Replacing interface residues in a nanobody against GrlR

The target was GrlR, a bacterial negative regulator of type III secretion: MNGIYHVDFASPLGSGSGTVYLENGIMRGGDAVIAYHGTYALTGDTVRAEVSLIKHGAGFSVLGDATNFSLLGKVSGNKVKGTGTVPGIPLQAQISLRKVGEL

The starting binder was a nanobody, numbered here sequentially rather than by an antibody scheme: QVKLQESGGGLVQPGGSLRLSCASSVPISSILEIGWYRQAPGKQRELVAGIDRYGVINYADSVKGRFTISRDDAKNTVFLQMNSLTTEDTAVYYCNAEAIVLKKIYDYWGQGTQVTVSS

Backbone model:
Amino acid sequence: MNGIYHVDFASPLGSGSGTVYLENGIMRGGDAVIAYHGTYALTGDTVRAEVSLIKHGAGFSVLGDATNFSLLGKVSGNKVKGTGTVPGIPLQAQISLRKVGEL
Amino acid sequence: QVKLQESGGGLVQPGGSLRLSCASSVPISSILEIGWYRQAPGKQRELVAGIDRYGVINYADSVKGRFTISRDDAKNTVFLQMNSLTTEDTAVYYCNAEAIVLKKIYDYWGQGTQVTVSS
């Protein structure tokens, strides 16, 4: 799974895109508003990630005031598609990663 | 709603070539990624090739160097040139478009076109 990914995401609050770096179970990345860092684990074709969210820019976050995000996704080739949830908030985001480069 | 129409499938001998087409009912420039998946009998559907709205192309390892994806935005059409075909390429090939509609990410699928590589 190691690589550089373009991420698209959507929730009832809006949509956006960013960049994600996956390397040896560590996830890092960001967009114009939010920085991401966390961990991921792959079991078969299922990926689970736990991500911390740090607001660094002005603007709207599609995850509201969330500081944590959990991803459950499926890997197929160079793509990951899944659903993200925020603890304590009845908000779901759809997530699509596409590999755009190697580390 | 995105409607996708595939064409160009058929029967071909090993080592032969085919060109698949996928026409979209909406501008391809408005789609996150469009491309091709395939499913052989008894196997899971797998990505073959995709091209995103920024022009970034992804290929499955099994087709790299043999298949070429391209797009014609003026015709709202994506093409898959398949060269050096083997029996392992026999499958139904589906066009897929991933798009944001009403704040959700959806996958849209064509009906599929059969590709059979047989001597």

The site lay mostly on GrlR's strands, with P12 in an adjoining loop. The target's basic K79, K81 and R98 formed salt bridges with an acidic group on the binder, E33, E98 and D107, while target D8 paired with binder R53. Target H6, F9, A10, Q94 and V100 offered surfaces for packing.

All structures and binding changes here came from computational modelling, not measurement. Each trial altered the parent, meaning the best design so far, and was compared with it.

Trial 1 combined D52->E in CDR2 with K104->E in CDR3 and was predicted to diminish binding greatly. Binder D52 had only grazed target R98, as K104 had grazed target A10 and Q94. The variant could not be placed reliably on GrlR, and those slight contacts did not explain the loss.

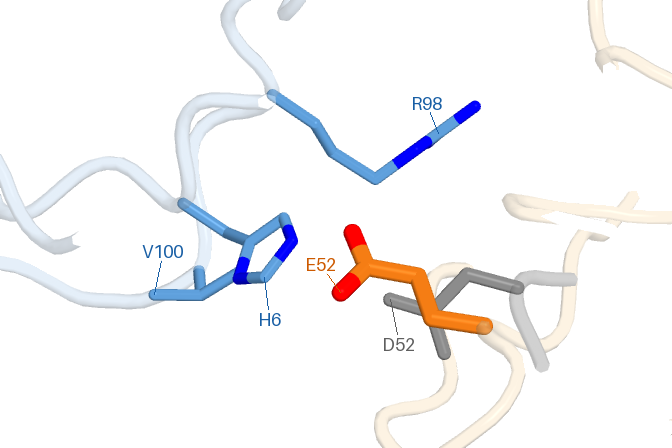
D52->E is shown with the old side chain gray, the new one orange, and target H6, R98 and V100 blue. Each close-up shows one of several predicted models, with close polar atoms joined by dashes; the text follows the consensus of the predictions, so the two can differ.

In trial 2, E33->L in CDR1 and I105->V in CDR3 sharply diminished predicted binding. E33 had paired with target K79 and rested against R98. Binder I105 had covered target F9, A10 and Q94, its backbone hydrogen-bonded to Q94. No dependable complex emerged, but leucine cannot form a salt bridge and valine offers less packing surface, so either could have contributed.

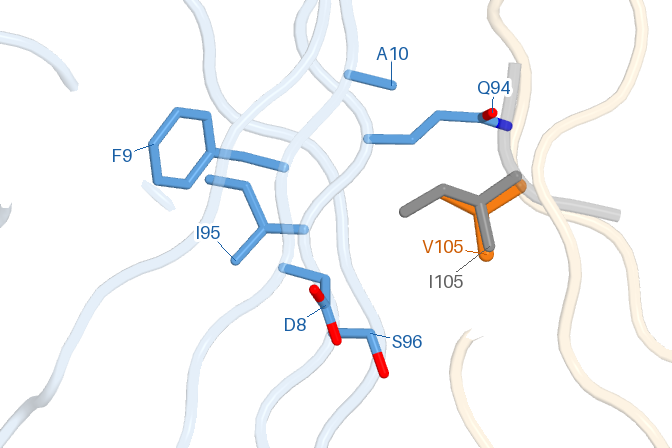
I105->V is shown beside target F9, A10 and Q94.

Trial 3 introduced L32->F in CDR1 and K104->Y, which were predicted to diminish binding severely. Binder L32 had leaned on target D8. Aromatic rings may have been too bulky, though the modelled complex was too uncertain to tell.

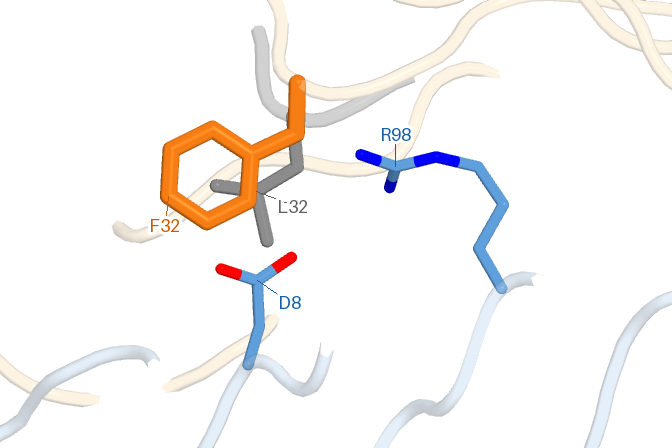
L32->F appears with target D8 and R98.

With K103->Q and I105->N, both in CDR3, trial 4 greatly diminished predicted binding. Binder K103 had lain against target P12 and hydrogen-bonded to its backbone. The new contacts were unresolved. Glutamine's shorter reach or asparagine's polarity at a packing position might have been responsible.

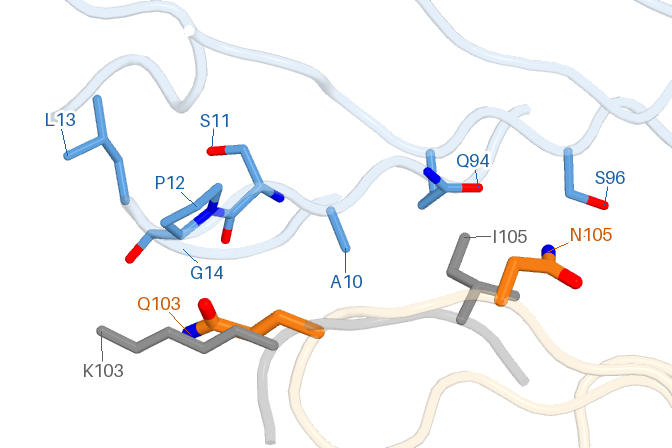
K103->Q and I105->N are drawn with target A10, P12 and Q94.

Trial 5 paired Y54->V in CDR2 with I105->L and was predicted to diminish binding. Valine removed the ring that had met target H6, while leucine moved a branch in the side chain facing target F9, A10 and Q94. Both could have disturbed the fit, but there was no reliable structure to show how.

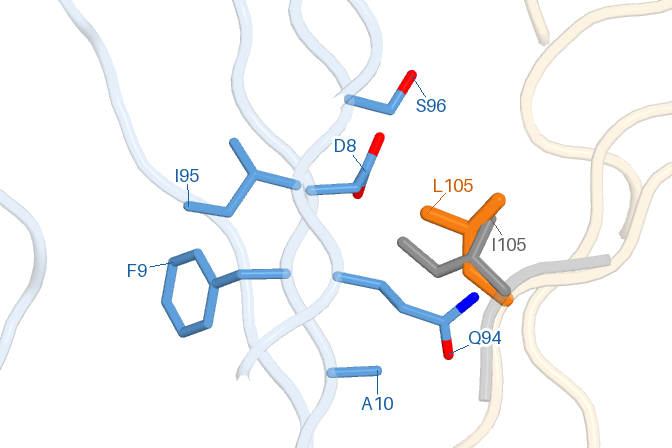
I105->L is shown near target F9, A10 and Q94.

Trial 6 paired L32->I with K103->R and was predicted to boost binding. I32 still touched target D8. R103 preserved both interactions with target P12 and also reached G14, plausibly because arginine's broad, flat tip can donate hydrogen bonds while lying along a loop. Elsewhere, binder D52 and Y54 gained hydrogen bonds to target H6 and S17, respectively, and binder I100 met target S15. Neither replacement could be credited alone, and both passed into the new parent.

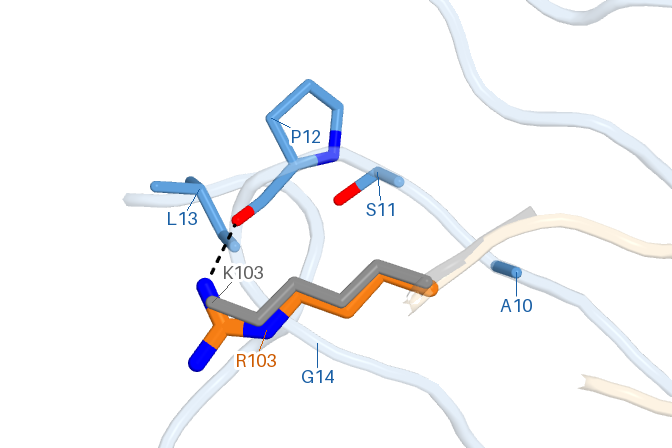
K103->R appears beside target P12, L13 and G14.

Y54->N and R103->F, in trial 7, were expected to diminish binding markedly. Binder Y54 had contacted target H6 and S17, and binder R103 had bonded to the target's P12 backbone. The variant's position was uncertain, but asparagine lacks tyrosine's ring and reach, and phenylalanine's side chain cannot donate that bond.

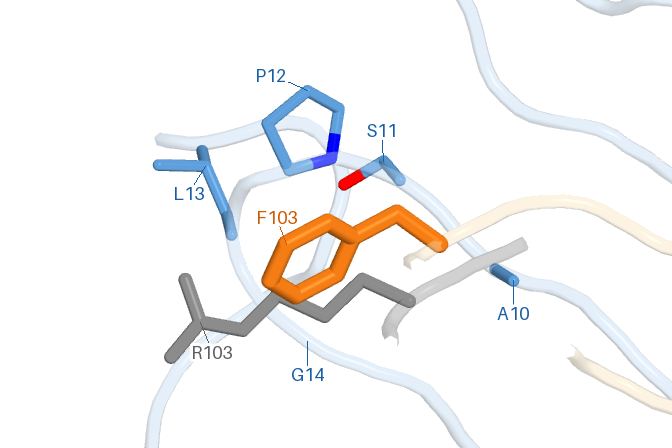
R103->F is drawn with target P12, L13 and G14.

Trial 8 made I105->V alone, and predicted binding diminished greatly. Like the parent's isoleucine, valine touched target Q94 and hydrogen-bonded to it through the backbone, so the contacts did not explain the drop. The position appeared sensitive to losing even one carbon.

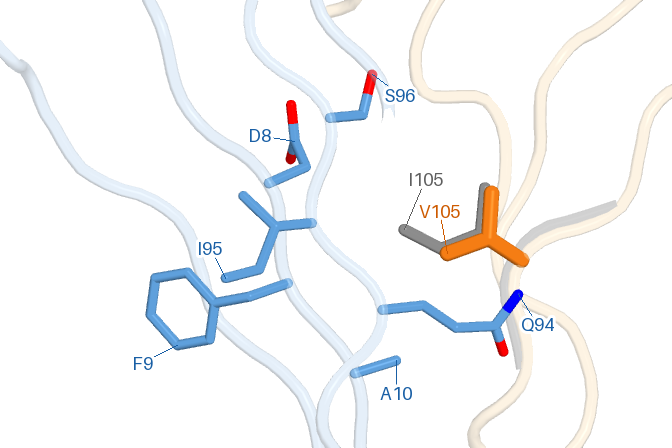
I105->V appears with target F9, A10 and Q94.

In trial 9, Y54->R with I105->T was predicted to diminish binding steeply. These replacements put a charge where tyrosine had met target H6 and S17, and a smaller, polar side chain where isoleucine had met target Q94. No trustworthy arrangement was found, and their effects could not be separated.

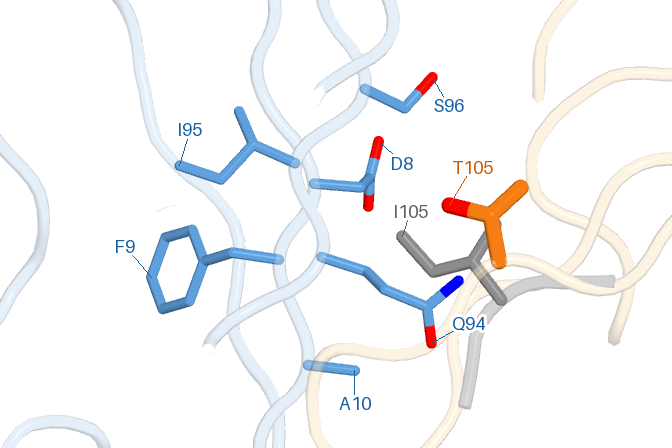
I105->T is laid onto the parent's pose near target F9, A10 and Q94.

Trial 10 isolated Y54->R, which diminished predicted binding. Arginine still rested against target H6 but lost the hydrogen bond to S17. Tyrosine's rigid ring and terminal hydroxyl seemed better suited to providing packing and a polar contact together.

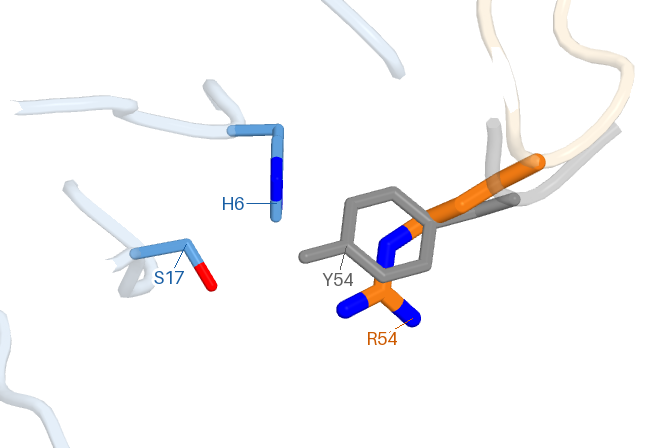
Y54->R is shown with target H6 and S17.

The single replacement I32->V, in trial 11, was predicted to diminish binding greatly. Isoleucine had packed against target D8, whereas valine only brushed D8 and R98. The hydrogen bonds from binder D52 and Y54 to target H6 and S17 also disappeared, suggesting that this CDR1 side chain helped position CDR2.

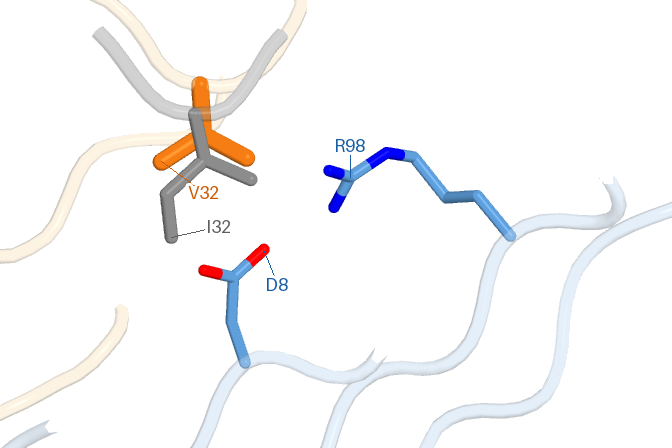
I32->V is drawn beside target D8 and R98.

Trial 12 brought together I32->R and R103->F, sharply diminishing predicted binding. Arginine might in principle have paired with target D8, which I32 had touched, but no credible complex supported that. Poor fit at position 32 or loss of the bond to target P12 could have contributed.

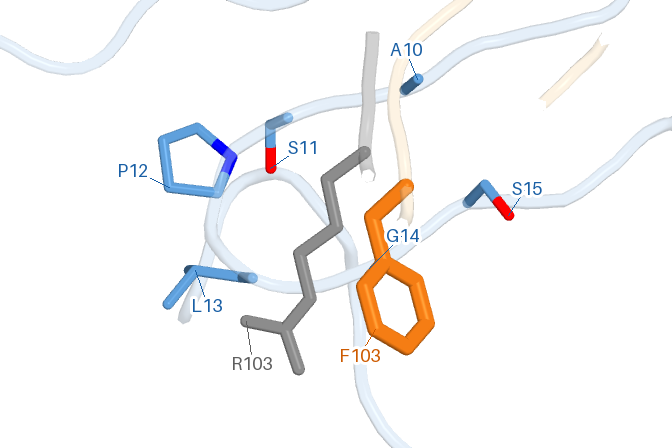
R103->F appears alongside target P12, G14 and S15.

For D52->N and R103->M in trial 13, the prediction was greatly diminished binding. The parent's residues had hydrogen-bonded to target H6 and P12, respectively. Each replacement removed a charge, and methionine kept length without a hydrogen-bond donor. With the new geometry unresolved, neither could be singled out.

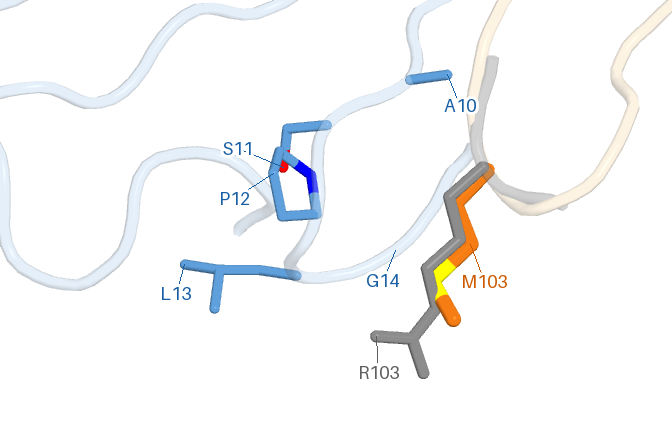
R103->M is shown near target P12, L13 and G14.

Trial 14 made D52->E alone and was predicted to boost binding. Glutamate kept the hydrogen bond to target H6, packed against H6 and R98, and formed a salt bridge with R98. Its extra methylene probably brought the acid within reach of that basic residue. Binder Y54 also gained packing and a hydrogen bond with target D8, its bond to S17 no longer appearing. This variant became the parent. The same replacement had been part of trial 1, so that loss may have reflected K104->E or the different parent.

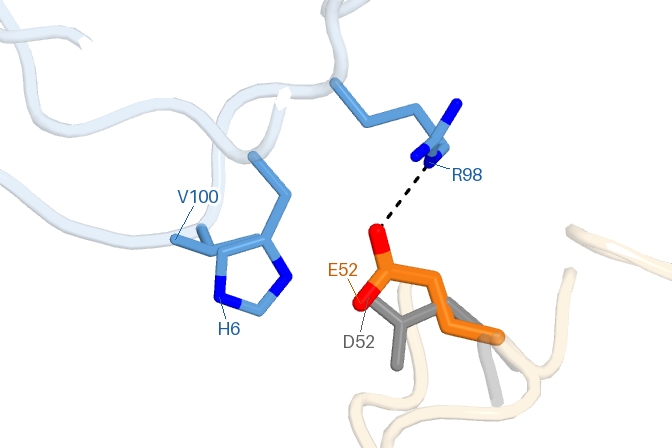
D52->E appears with target H6, R98 and V100.

In trial 15, I32->N and Y54->A were predicted to diminish binding severely. Both parent residues had packed against target D8, with Y54 also bonding to it and touching target H6. The variant could not be placed with confidence, but a polar asparagine and a tiny alanine probably gave up much of that packing.

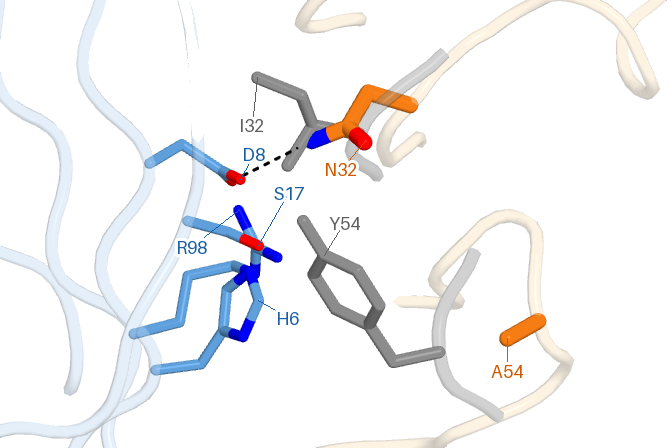
I32->N and Y54->A are drawn with target H6, D8, S17 and R98.

Trial 16 combined I100->K and I105->L in CDR3, and predicted binding diminished greatly. I100 had rested on target S15, and I105 on target F9 and Q94. Added charge or altered branching may have spoiled the fit, although the new contacts remained unknown.

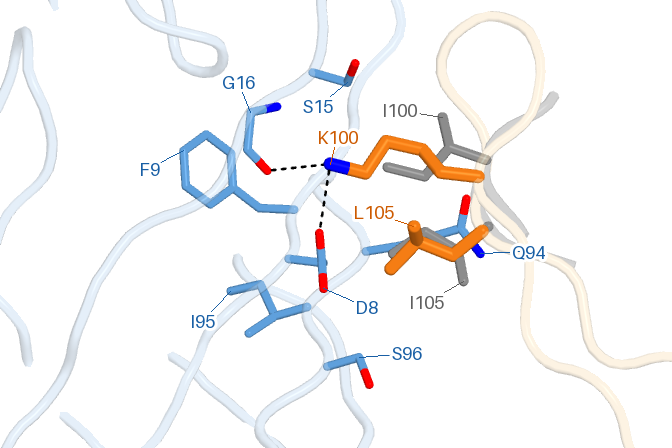
I100->K and I105->L are shown with target F9, S15 and Q94.

The best design came from trial 14 and carried L32->I, D52->E and K103->R. Together they were predicted to boost binding greatly over the start, with moderate confidence in the modelled interface.

Its sequence was: QVKLQESGGGLVQPGGSLRLSCASSVPISSIIEIGWYRQAPGKQRELVAGIERYGVINYADSVKGRFTISRDDAKNTVFLQMNSLTTEDTAVYYCNAEAIVLRKIYDYWGQGTQVTVSS

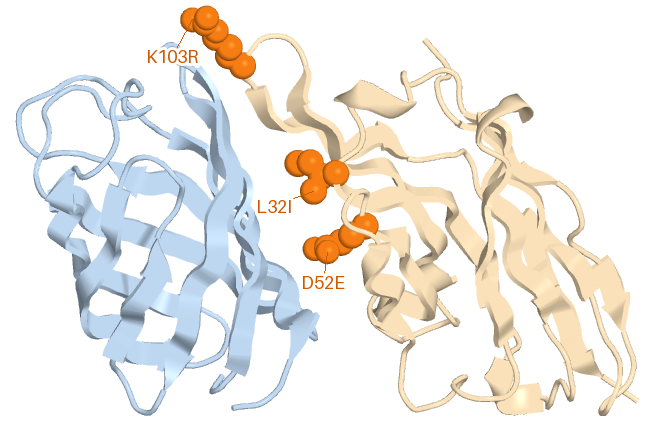
The whole complex shows GrlR in pale blue and the nanobody in pale orange, with side chains that differ from the start as orange spheres.

The predictions favored acidic binder residues facing GrlR's basic patch: E33 against target K79, E52 against R98, E98 against K81 and R98, and D107 against K81. Binder R53 supplied the opposite charge for target D8, framework Y37 hydrogen-bonded to target K79, and binder V56 touched target V100. Among these binder positions, only 52 was varied alone, with glutamate preferred to the shorter aspartate.

Around those charges, the favored binder side chains were isoleucine at 32 beside target D8, tyrosine at 54 against target H6 and D8, a long hydrogen-bond donor such as arginine at 103 along the target's P12 loop, and isoleucine at 105 over target F9 and Q94. The predictions argued most directly against trimming either isoleucine to valine or exchanging Y54 for arginine. Paired replacements gave less specific warnings against removing the acid at 33, losing the positive charge at 103, or putting polar side chains at 32, 100 or 105.